Ribonuclease PH is a phosphate-dependent exoribonuclease that trims the 3′ ends of transfer RNA precursors. The site considered here comprised an exposed β-strand, the loop following it, and neighbouring helices bearing both charged and hydrophobic side chains.

The target sequence was: MSWQRPDNRTAAQLRPVSFERHFTRYAPGSVLVKFGHTHVLCTASVAEEVPPFLQNTGQGWLTAEYRMLPGATQQRQPREMLKLSGRTAEIQRLIGRSLRAALDFRKLGSRTITVDADVLQADGGTRTAAITGGYVALHDAITWLYKQGALDPAQGSPLRQQVAALSVGIVQGEVLVDLCYEEDSQAEVDMNIVMNEQGSFIEIQGTAEAACFSRPQLLQMLEMAQAGIQELLQAQRQALNLER

The starting design, a minibinder of 71 residues, was: SEALFRFLEDSDDDDEPKFVKLVIEFNDDNVTVHAYVSFDDDPDDFKEQTITMSYDEFQEALRNGKFTFKF

Predicted starting complex, target first:
Amino acid sequence: MSWQRPDNRTAAQLRPVSFERHFTRYAPGSVLVKFGHTHVLCTASVAEEVPPFLQNTGQGWLTAEYRMLPGATQQRQPREMLKLSGRTAEIQRLIGRSLRAALDFRKLGSRTITVDADVLQADGGTRTAAITGGYVALHDAITWLYKQGALDPAQGSPLRQQVAALSVGIVQGEVLVDLCYEEDSQAEVDMNIVMNEQGSFIEIQGTAEAACFSRPQLLQMLEMAQAGIQELLQAQRQALNLER
Amino acid sequence: SEALFRFLEDSDDDDEPKFVKLVIEFNDDNVTVHAYVSFDDDPDDFKEQTITMSYDEFQEALRNGKFTFKF
């Protein structure tokens, strides 16, 4: 009630979501995802090899990398070159774990998909946009593998399920979904929630900097995040021209 | 020493370490919980502890409103 959202959204309202597919020429999956003013370029590249621990298993793999352009924020940020910050490393692990939940690696075969998430504009929710757009890029990379004759249509798709992610937080006592940067910077509680299309959780990340929150607030955050993620899943299906 | 996870229920113990973040990973057969806590006021000096539990144990932890970590 007391918090006026900077863009006049209601508490449960997502920022405008869009996916521009086939954004670059070379990567089999290439998607510019937008959550309002947060813009992330997600590419999915395919290598016909796997890490040593998977050699001769018949299983594939997926890994993720995450970087922010120096000009993605109002003040320029230096490129991370030799050693990743803890934050960047955590975000890469989150994206990788989240997108691996979308795949059946035996059906993928002995190949590795790398999803690169490059933040062009950062206005909060870059990791959730990267996961949500990364899935669309992953889907396009799988489609490309079929077109190359690399996957057998009779074996069923290596894509088990859709995956999407959304932020939720508490700002001045109000539960809000899809926090922009201003809201994220003031949030008393901040959570990132990753779910599949069946409404099951894949991962919950939460921080509490100054205050506890009640069990009713937790349930409200989870309910509102689930509803928002269903909207993101529908937006993915629309972008990919999939039937419901 | 133990750190109580607070975001599921209120804590009245002022001597508890400050909670930095919690990550809950839902796997096919189990749940992995990572807790990051600070025992002093340095936000860059924290300890990590990890617990892997069954889904039944996770549901019990949620009913109790806490996860117990030893540091």

Every structure and outcome described here was computed, and nothing about binding was measured.

In the starting model, the binder's second strand paired with the target strand, binder Leu22, Ile24 and Phe26 forming backbone hydrogen bonds with target Gly206, Ile204 and Ile202, respectively. Binder Lys21 and Glu25 added salt bridges to target Glu90 and Arg97. Each candidate was compared with the parent sequence, meaning the best design up to that point.

The first candidate, p.Glu9Trp, placed a bulky aromatic residue in the binder's first strand, where the glutamate had no stable contact with the target. It ranked lower than the parent sequence. No reliable binding pose was predicted, and the original contacts did not explain the decline.

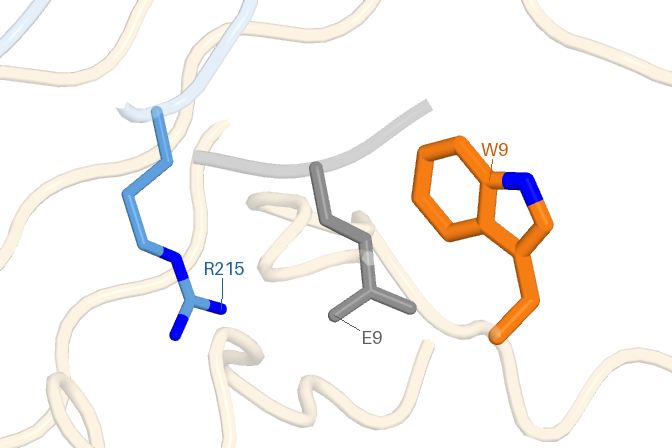
The p.Glu9Trp variant laid onto the parent pose near target Arg215, with the old side chain in gray, the new one in orange and the target residue in blue. The close-ups each come from a single predicted structure, whose polar contacts are dashed; the text counts only contacts that most of the models share.

In p.Arg6Ala/p.Phe19Ala/p.Glu25Pro, three strand residues changed. Binder Arg6 had no persistent contact, Phe19 grazed target Ala208, and Glu25 paired with target Arg97 while lying near the like-charged Glu203. The ranking was essentially unchanged, and the parent was retained. Pro25 only brushed target Ile202 and Glu203, but the pose shifted, bringing binder Leu62 against target Leu222 and the backbone of binder Asn64 into a hydrogen bond with target Arg215. These gains may have offset the lost salt bridge.

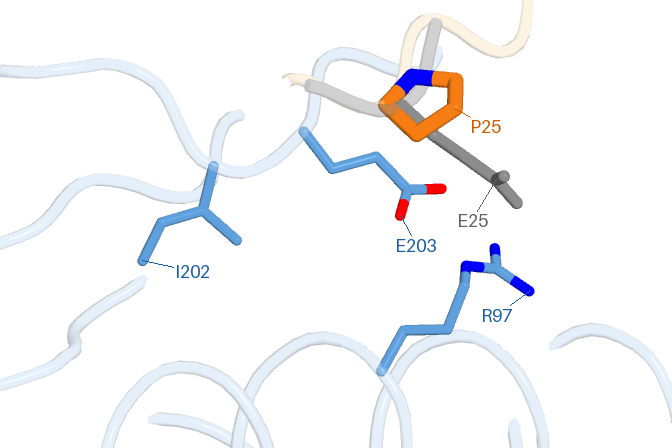
The p.Glu25Pro substitution with target Arg97, Ile202 and Glu203.

Next came p.Phe7Leu/p.Val23Arg/p.Leu62Lys. Binder Phe7 had no steady partner, Val23 in the pairing strand rested against target Glu203 and Gln205, and Leu62 in the helix lightly touched target Arg215. This candidate ranked far lower and could not be placed confidently on the target. Exchanging two hydrophobic residues for long cations may have disturbed packing, although no substitution was tested separately.

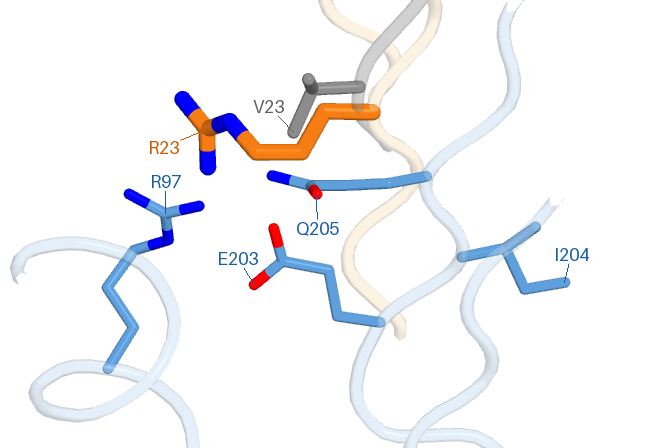
The p.Val23Arg substitution beside target Arg97, Glu203, Ile204 and Gln205.

The substitution p.Glu9Gly removed the side chain from a first-strand position that lacked lasting target contacts. The result ranked lower, with no dependable pose. Since both tryptophan and glycine were unfavourable here, the glutamate may have contributed through its charge or the binder's own fold.

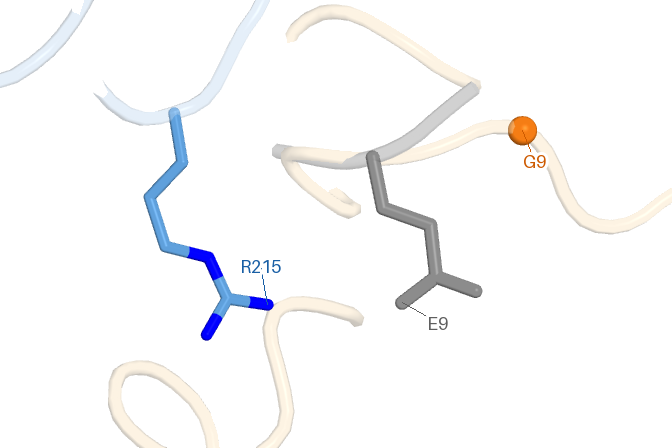
The p.Glu9Gly variant superimposed on the parent pose, with target Arg215.

Candidate p.Leu8Ile/p.Asp10Lys/p.Glu25Arg altered two non-contacting residues, in the first strand and the following loop, and reversed the charge of the binder glutamate paired with target Arg97. It ranked about level with the parent sequence and was not adopted. Arg25 formed a salt bridge with target Glu203 but lay close to the positive Arg97, while binder Phe5 and Phe19 gained packing against target Leu218 and Glu209. With both charges nearby on the target, the reversal probably exchanged one attraction and one repulsion for another such pair.

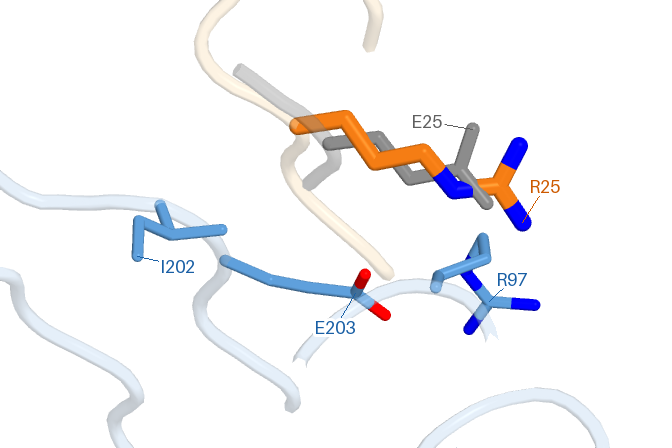
The p.Glu25Arg substitution among target Arg97, Ile202 and Glu203.

With p.Ile24Lys, a charge entered the pairing strand at a residue whose backbone was hydrogen-bonded to target Ile204. The candidate ranked far lower, and its pose was uncertain. Lysine can make the same backbone bonds, so the likely loss was the hydrophobic, β-branched side chain, which favours strand geometry and tolerates burial.

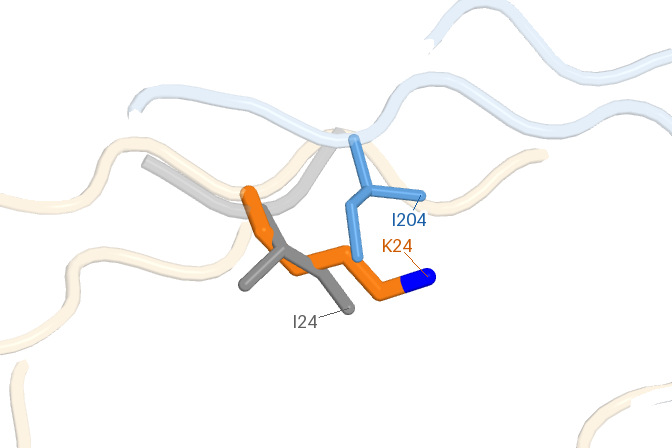
The p.Ile24Lys variant laid onto the parent pose beside target Ile204.

The helix substitution p.Leu62Gln replaced a leucine that had only marginal contact with target Arg215. It ranked far below the parent, yielding no trustworthy pose. So slight a contact hardly explained the effect, but a hydrophobic residue here may have supported the binder's fold, consistent with the earlier candidate containing Lys62.

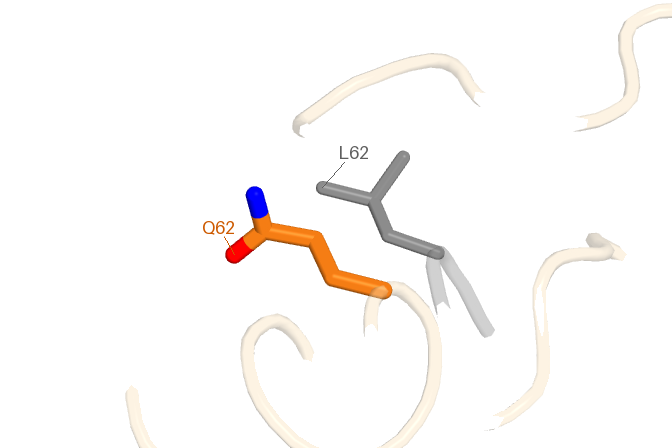
The p.Leu62Gln substitution, with no target residue near enough to be drawn.

Near the binder's N-terminus, p.Glu2Asp shortened an acidic loop residue that made no sustained target contact. This candidate ranked higher and became the parent sequence. Asp2 likewise had no steady partner, so the contacts left the improvement unexplained.

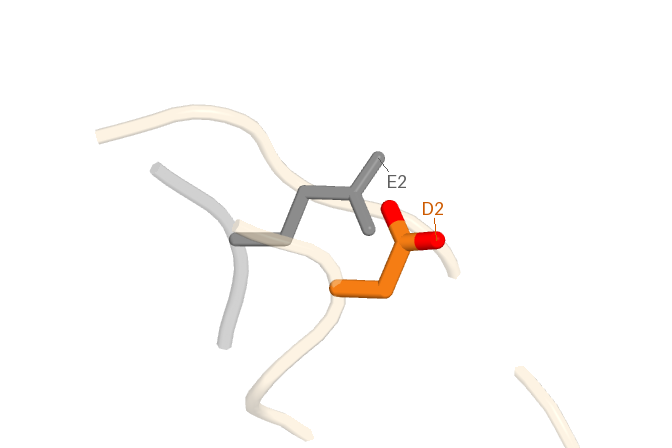
The p.Glu2Asp substitution, with the old binder laid onto the new pose and no target residue within drawing range.

On that background, p.Ala3Tyr/p.Arg6Asp/p.Phe19His was tested. Binder Ala3 lay in the terminal loop without a stable contact, Arg6 skimmed target Cys212, and Phe19 leaned on target Thr207. The combination ranked far higher, and all three substitutions were carried forward. Tyr3 packed against target Phe213 and Ser214, His19 hydrogen-bonded to target Glu209, and Asp6 had no lasting contact. Binder Asp2 and Leu4 also gained backbone hydrogen bonds with target Arg215 and Phe213, although binder Phe26 lost its packing against target Glu203. The N-terminus thus appeared to provide a second attachment, along the target loop, but the gain could not be assigned to one substitution.

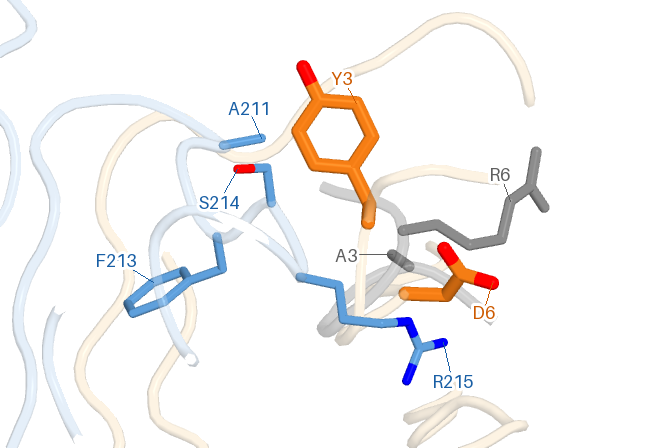
The p.Ala3Tyr/p.Arg6Asp substitutions near target Ala211, Phe213, Ser214 and Arg215, with the old binder laid onto the new pose.

Of the binder residues changed in p.Asp40Thr/p.Tyr55His/p.Arg63Lys, Asp40 in a loop and Tyr55 in the helix had no steady target contacts, while Arg63, also helical, just reached target Arg215. Ranking higher, this candidate replaced the parent sequence. Lys63 kept the glancing contact, Thr40 and His55 made none, and binder Leu62 now packed against target Leu222. A small adjustment of the helix may have improved hydrophobic burial, though its source was not isolated.

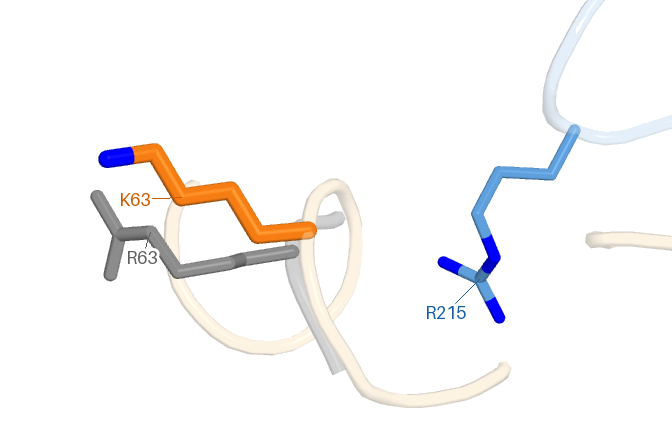
The p.Arg63Lys substitution next to target Arg215.

The following candidate was p.Asp12Asn/p.Glu25Arg/p.Thr68Val. Binder Asp12, in a loop, and Thr68, in the last strand, lacked stable contacts, whereas Glu25 now formed a salt bridge with target Arg93 and rested against Arg97. It ranked far lower. Arg25 again paired with target Glu203 beside the repelling Arg97, while binder Asp2 lost its backbone bond to target Arg215 and Tyr3 its packing against target Phe213 and Ser214. Because Arg25 had been tolerated earlier, the decline might have reflected either the altered interface or the accompanying substitutions.

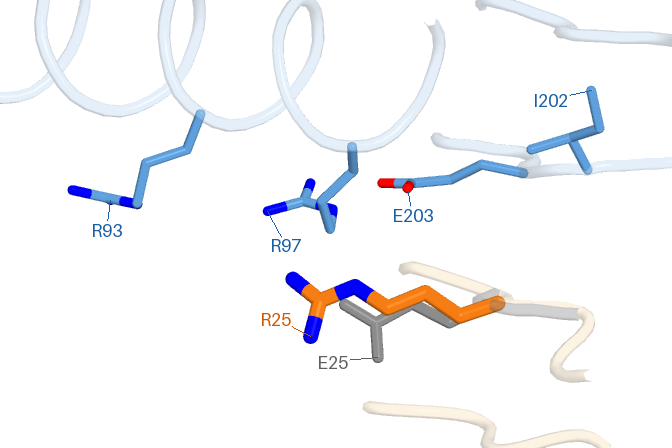
The p.Glu25Arg substitution with target Arg93, Arg97, Ile202 and Glu203.

In p.Tyr3Phe/p.Phe7Tyr/p.Glu25Phe, all three original residues touched the target: Tyr3 lay along target Cys212, Phe213 and Ser214, Phe7 against Cys212, and Glu25 by Arg93 and Arg97. The candidate ranked much lower than its parent. Phe3 packed against target Phe213, Arg215 and Leu218, Tyr7 had no steady contact, and Phe25 met target Arg97 and Glu203 without a salt bridge. Binder Asp2 lost both its backbone bond and its salt bridge to target Arg215, and binder Leu4 left target Leu218. The new aromatic packing apparently did not compensate, although the individual effects were inseparable.

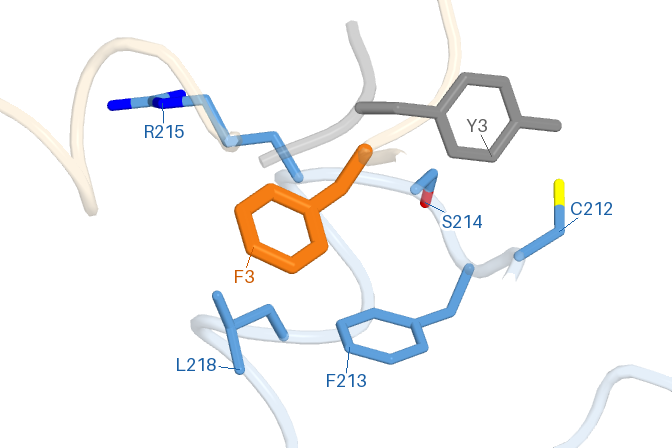
The p.Tyr3Phe substitution with target Cys212, Phe213, Ser214, Arg215 and Leu218.

Tested alone, p.Asp10Lys reversed the charge of a binder loop residue with no persistent target contact. It ranked far lower. Lys10 also made no stable contact, yet binder Asp2 lost its backbone bond and salt bridge to target Arg215, and Tyr3 lost its packing against target Phe213. Binder Phe7 and Val23 gained contacts with target Phe213 and Gln205. The effect was probably indirect and dependent on background, since Lys10 had been tolerated in a combination tested before the N-terminus engaged the target.

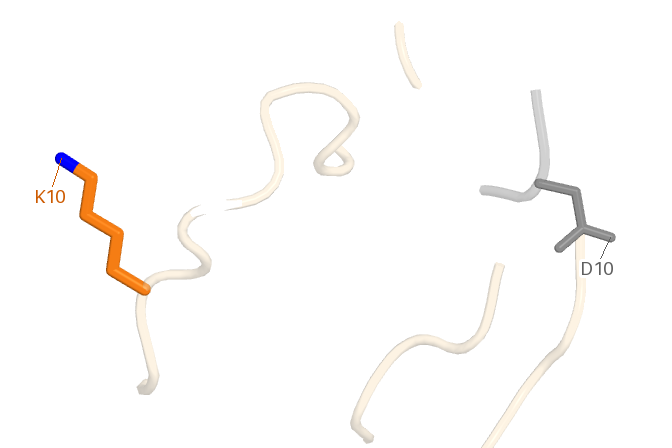
The p.Asp10Lys substitution, with the old binder superimposed on the new pose and no target residue close enough to show.

Candidate p.Leu4Ile/p.Ile24Val/p.Gly65Ser made three modest changes. Binder Leu4 had packed against target Arg215 and Leu218, Ile24 had both bonded to and packed against target Ile204, and the loop backbone at Gly65 had hydrogen-bonded to target Arg215. Together they ranked far lower. Ile4 kept the leucine's partners and added packing and a backbone bond with target Phe213, but Val24 retained only its backbone bond, Ser65 had no steady contact, and binder Asp2 lost its salt bridge. Valine may have been too short, or serine may have disfavoured a loop conformation accessible to glycine.

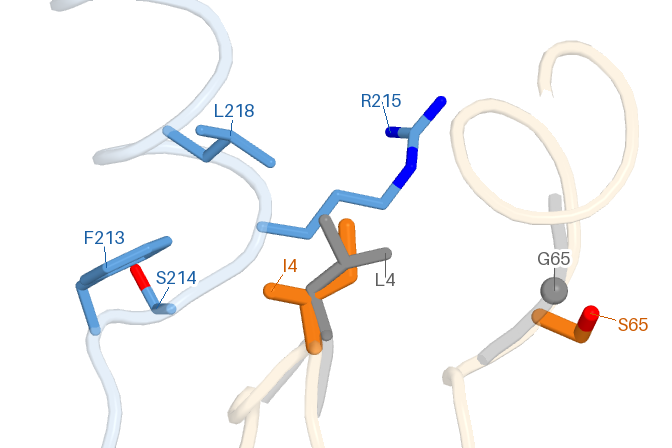
The p.Leu4Ile/p.Gly65Ser substitutions around target Phe213, Ser214, Arg215 and Leu218.

The combination p.Leu4Tyr/p.Ile24Val/p.Phe26Glu changed the same two packing residues along with binder Phe26, which lay against target Phe201, Ile202 and Ile204 and hydrogen-bonded through its backbone to target Ile202 and Arg97. It ranked far below the parent sequence, and no credible pose emerged. Placing a carboxylate on a hydrophobic patch was a plausible cause, though the larger Tyr4 and smaller Val24 could also have contributed.

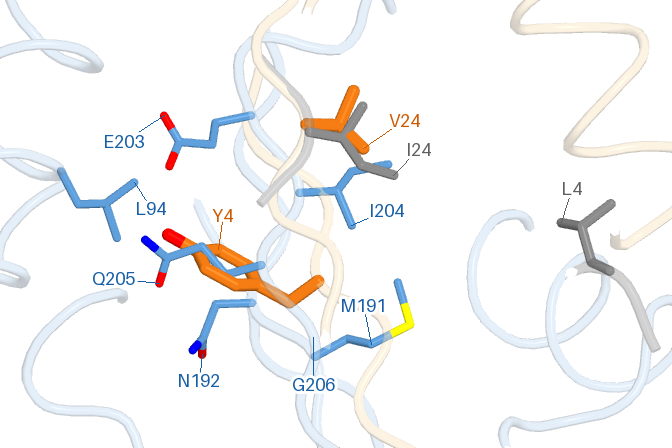
The p.Leu4Tyr/p.Ile24Val substitutions laid onto the parent pose, with target residues including Leu94, Met191, Glu203 and Ile204.

Candidate p.Gln59Asp introduced an acid at a binder helix position without stable target contacts. Its ranking was about the same, so the parent was kept. Asp59 did not engage the target either, suggesting that this position mattered little to the modelled interface.

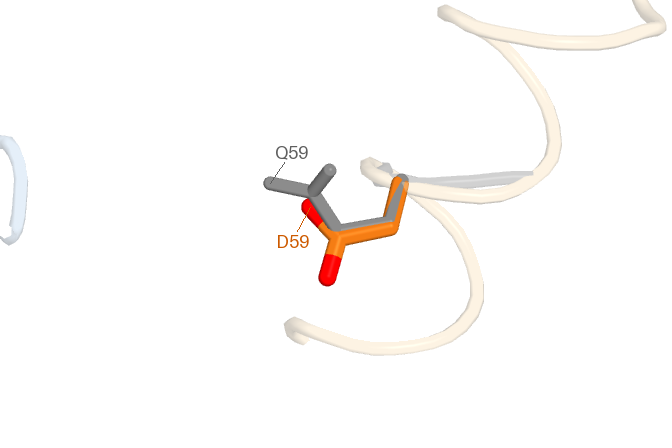
The p.Gln59Asp substitution, with no target residue near enough to appear.

The best design overall carried p.Glu2Asp/p.Ala3Tyr/p.Arg6Asp/p.Phe19His/p.Asp40Thr/p.Tyr55His/p.Arg63Lys. It ranked far higher than the starting design, and its interface was predicted with confidence.

Its sequence was: SDYLFDFLEDSDDDDEPKHVKLVIEFNDDNVTVHAYVSFTDDPDDFKEQTITMSHDEFQEALKNGKFTFKF

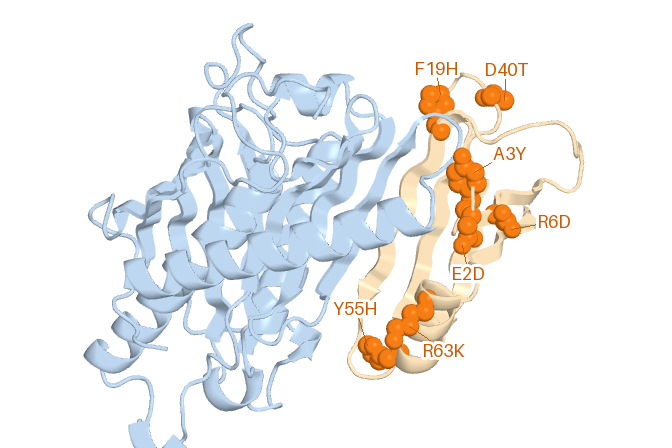
The final complex, with the target in pale blue, the binder in pale orange and side chains differing from the start as orange spheres.

The predictions favoured a binder that paired with the target's exposed strand, using the backbone of binder positions 18, 20, 22, 24 and 26 to follow the target from Ala210 to Ile202. Hydrophobic side chains suited one end, with binder Ile24 and Phe26 covering the patch formed by target Phe201, Ile202 and Ile204. Polar residues met the surrounding charges: binder His19 with target Glu209, Lys21 with target Glu90, and Glu25 with target Arg93, although position 25 had tolerated other residues in the starting background.

The favoured design also surrounded target Arg215 and its neighbours. It supplied an acid at binder position 2, aromatic residues at 3, 5 and 7 against the target loop, leucines at 4 and 62 against target Leu218, Leu219 and Leu222, and backbone hydrogen bonds from 61, 62 and 65 to the arginine. The predictions argued against lysine at binder position 24, polar residues at 62, and loss of the acids at 9 and, once the N-terminus was engaged, 10. On the weaker evidence of combined substitutions, they also discouraged charges at 23 or 26, shortening Ile24, and replacing Tyr3, Glu25 or Gly65 in the final interface.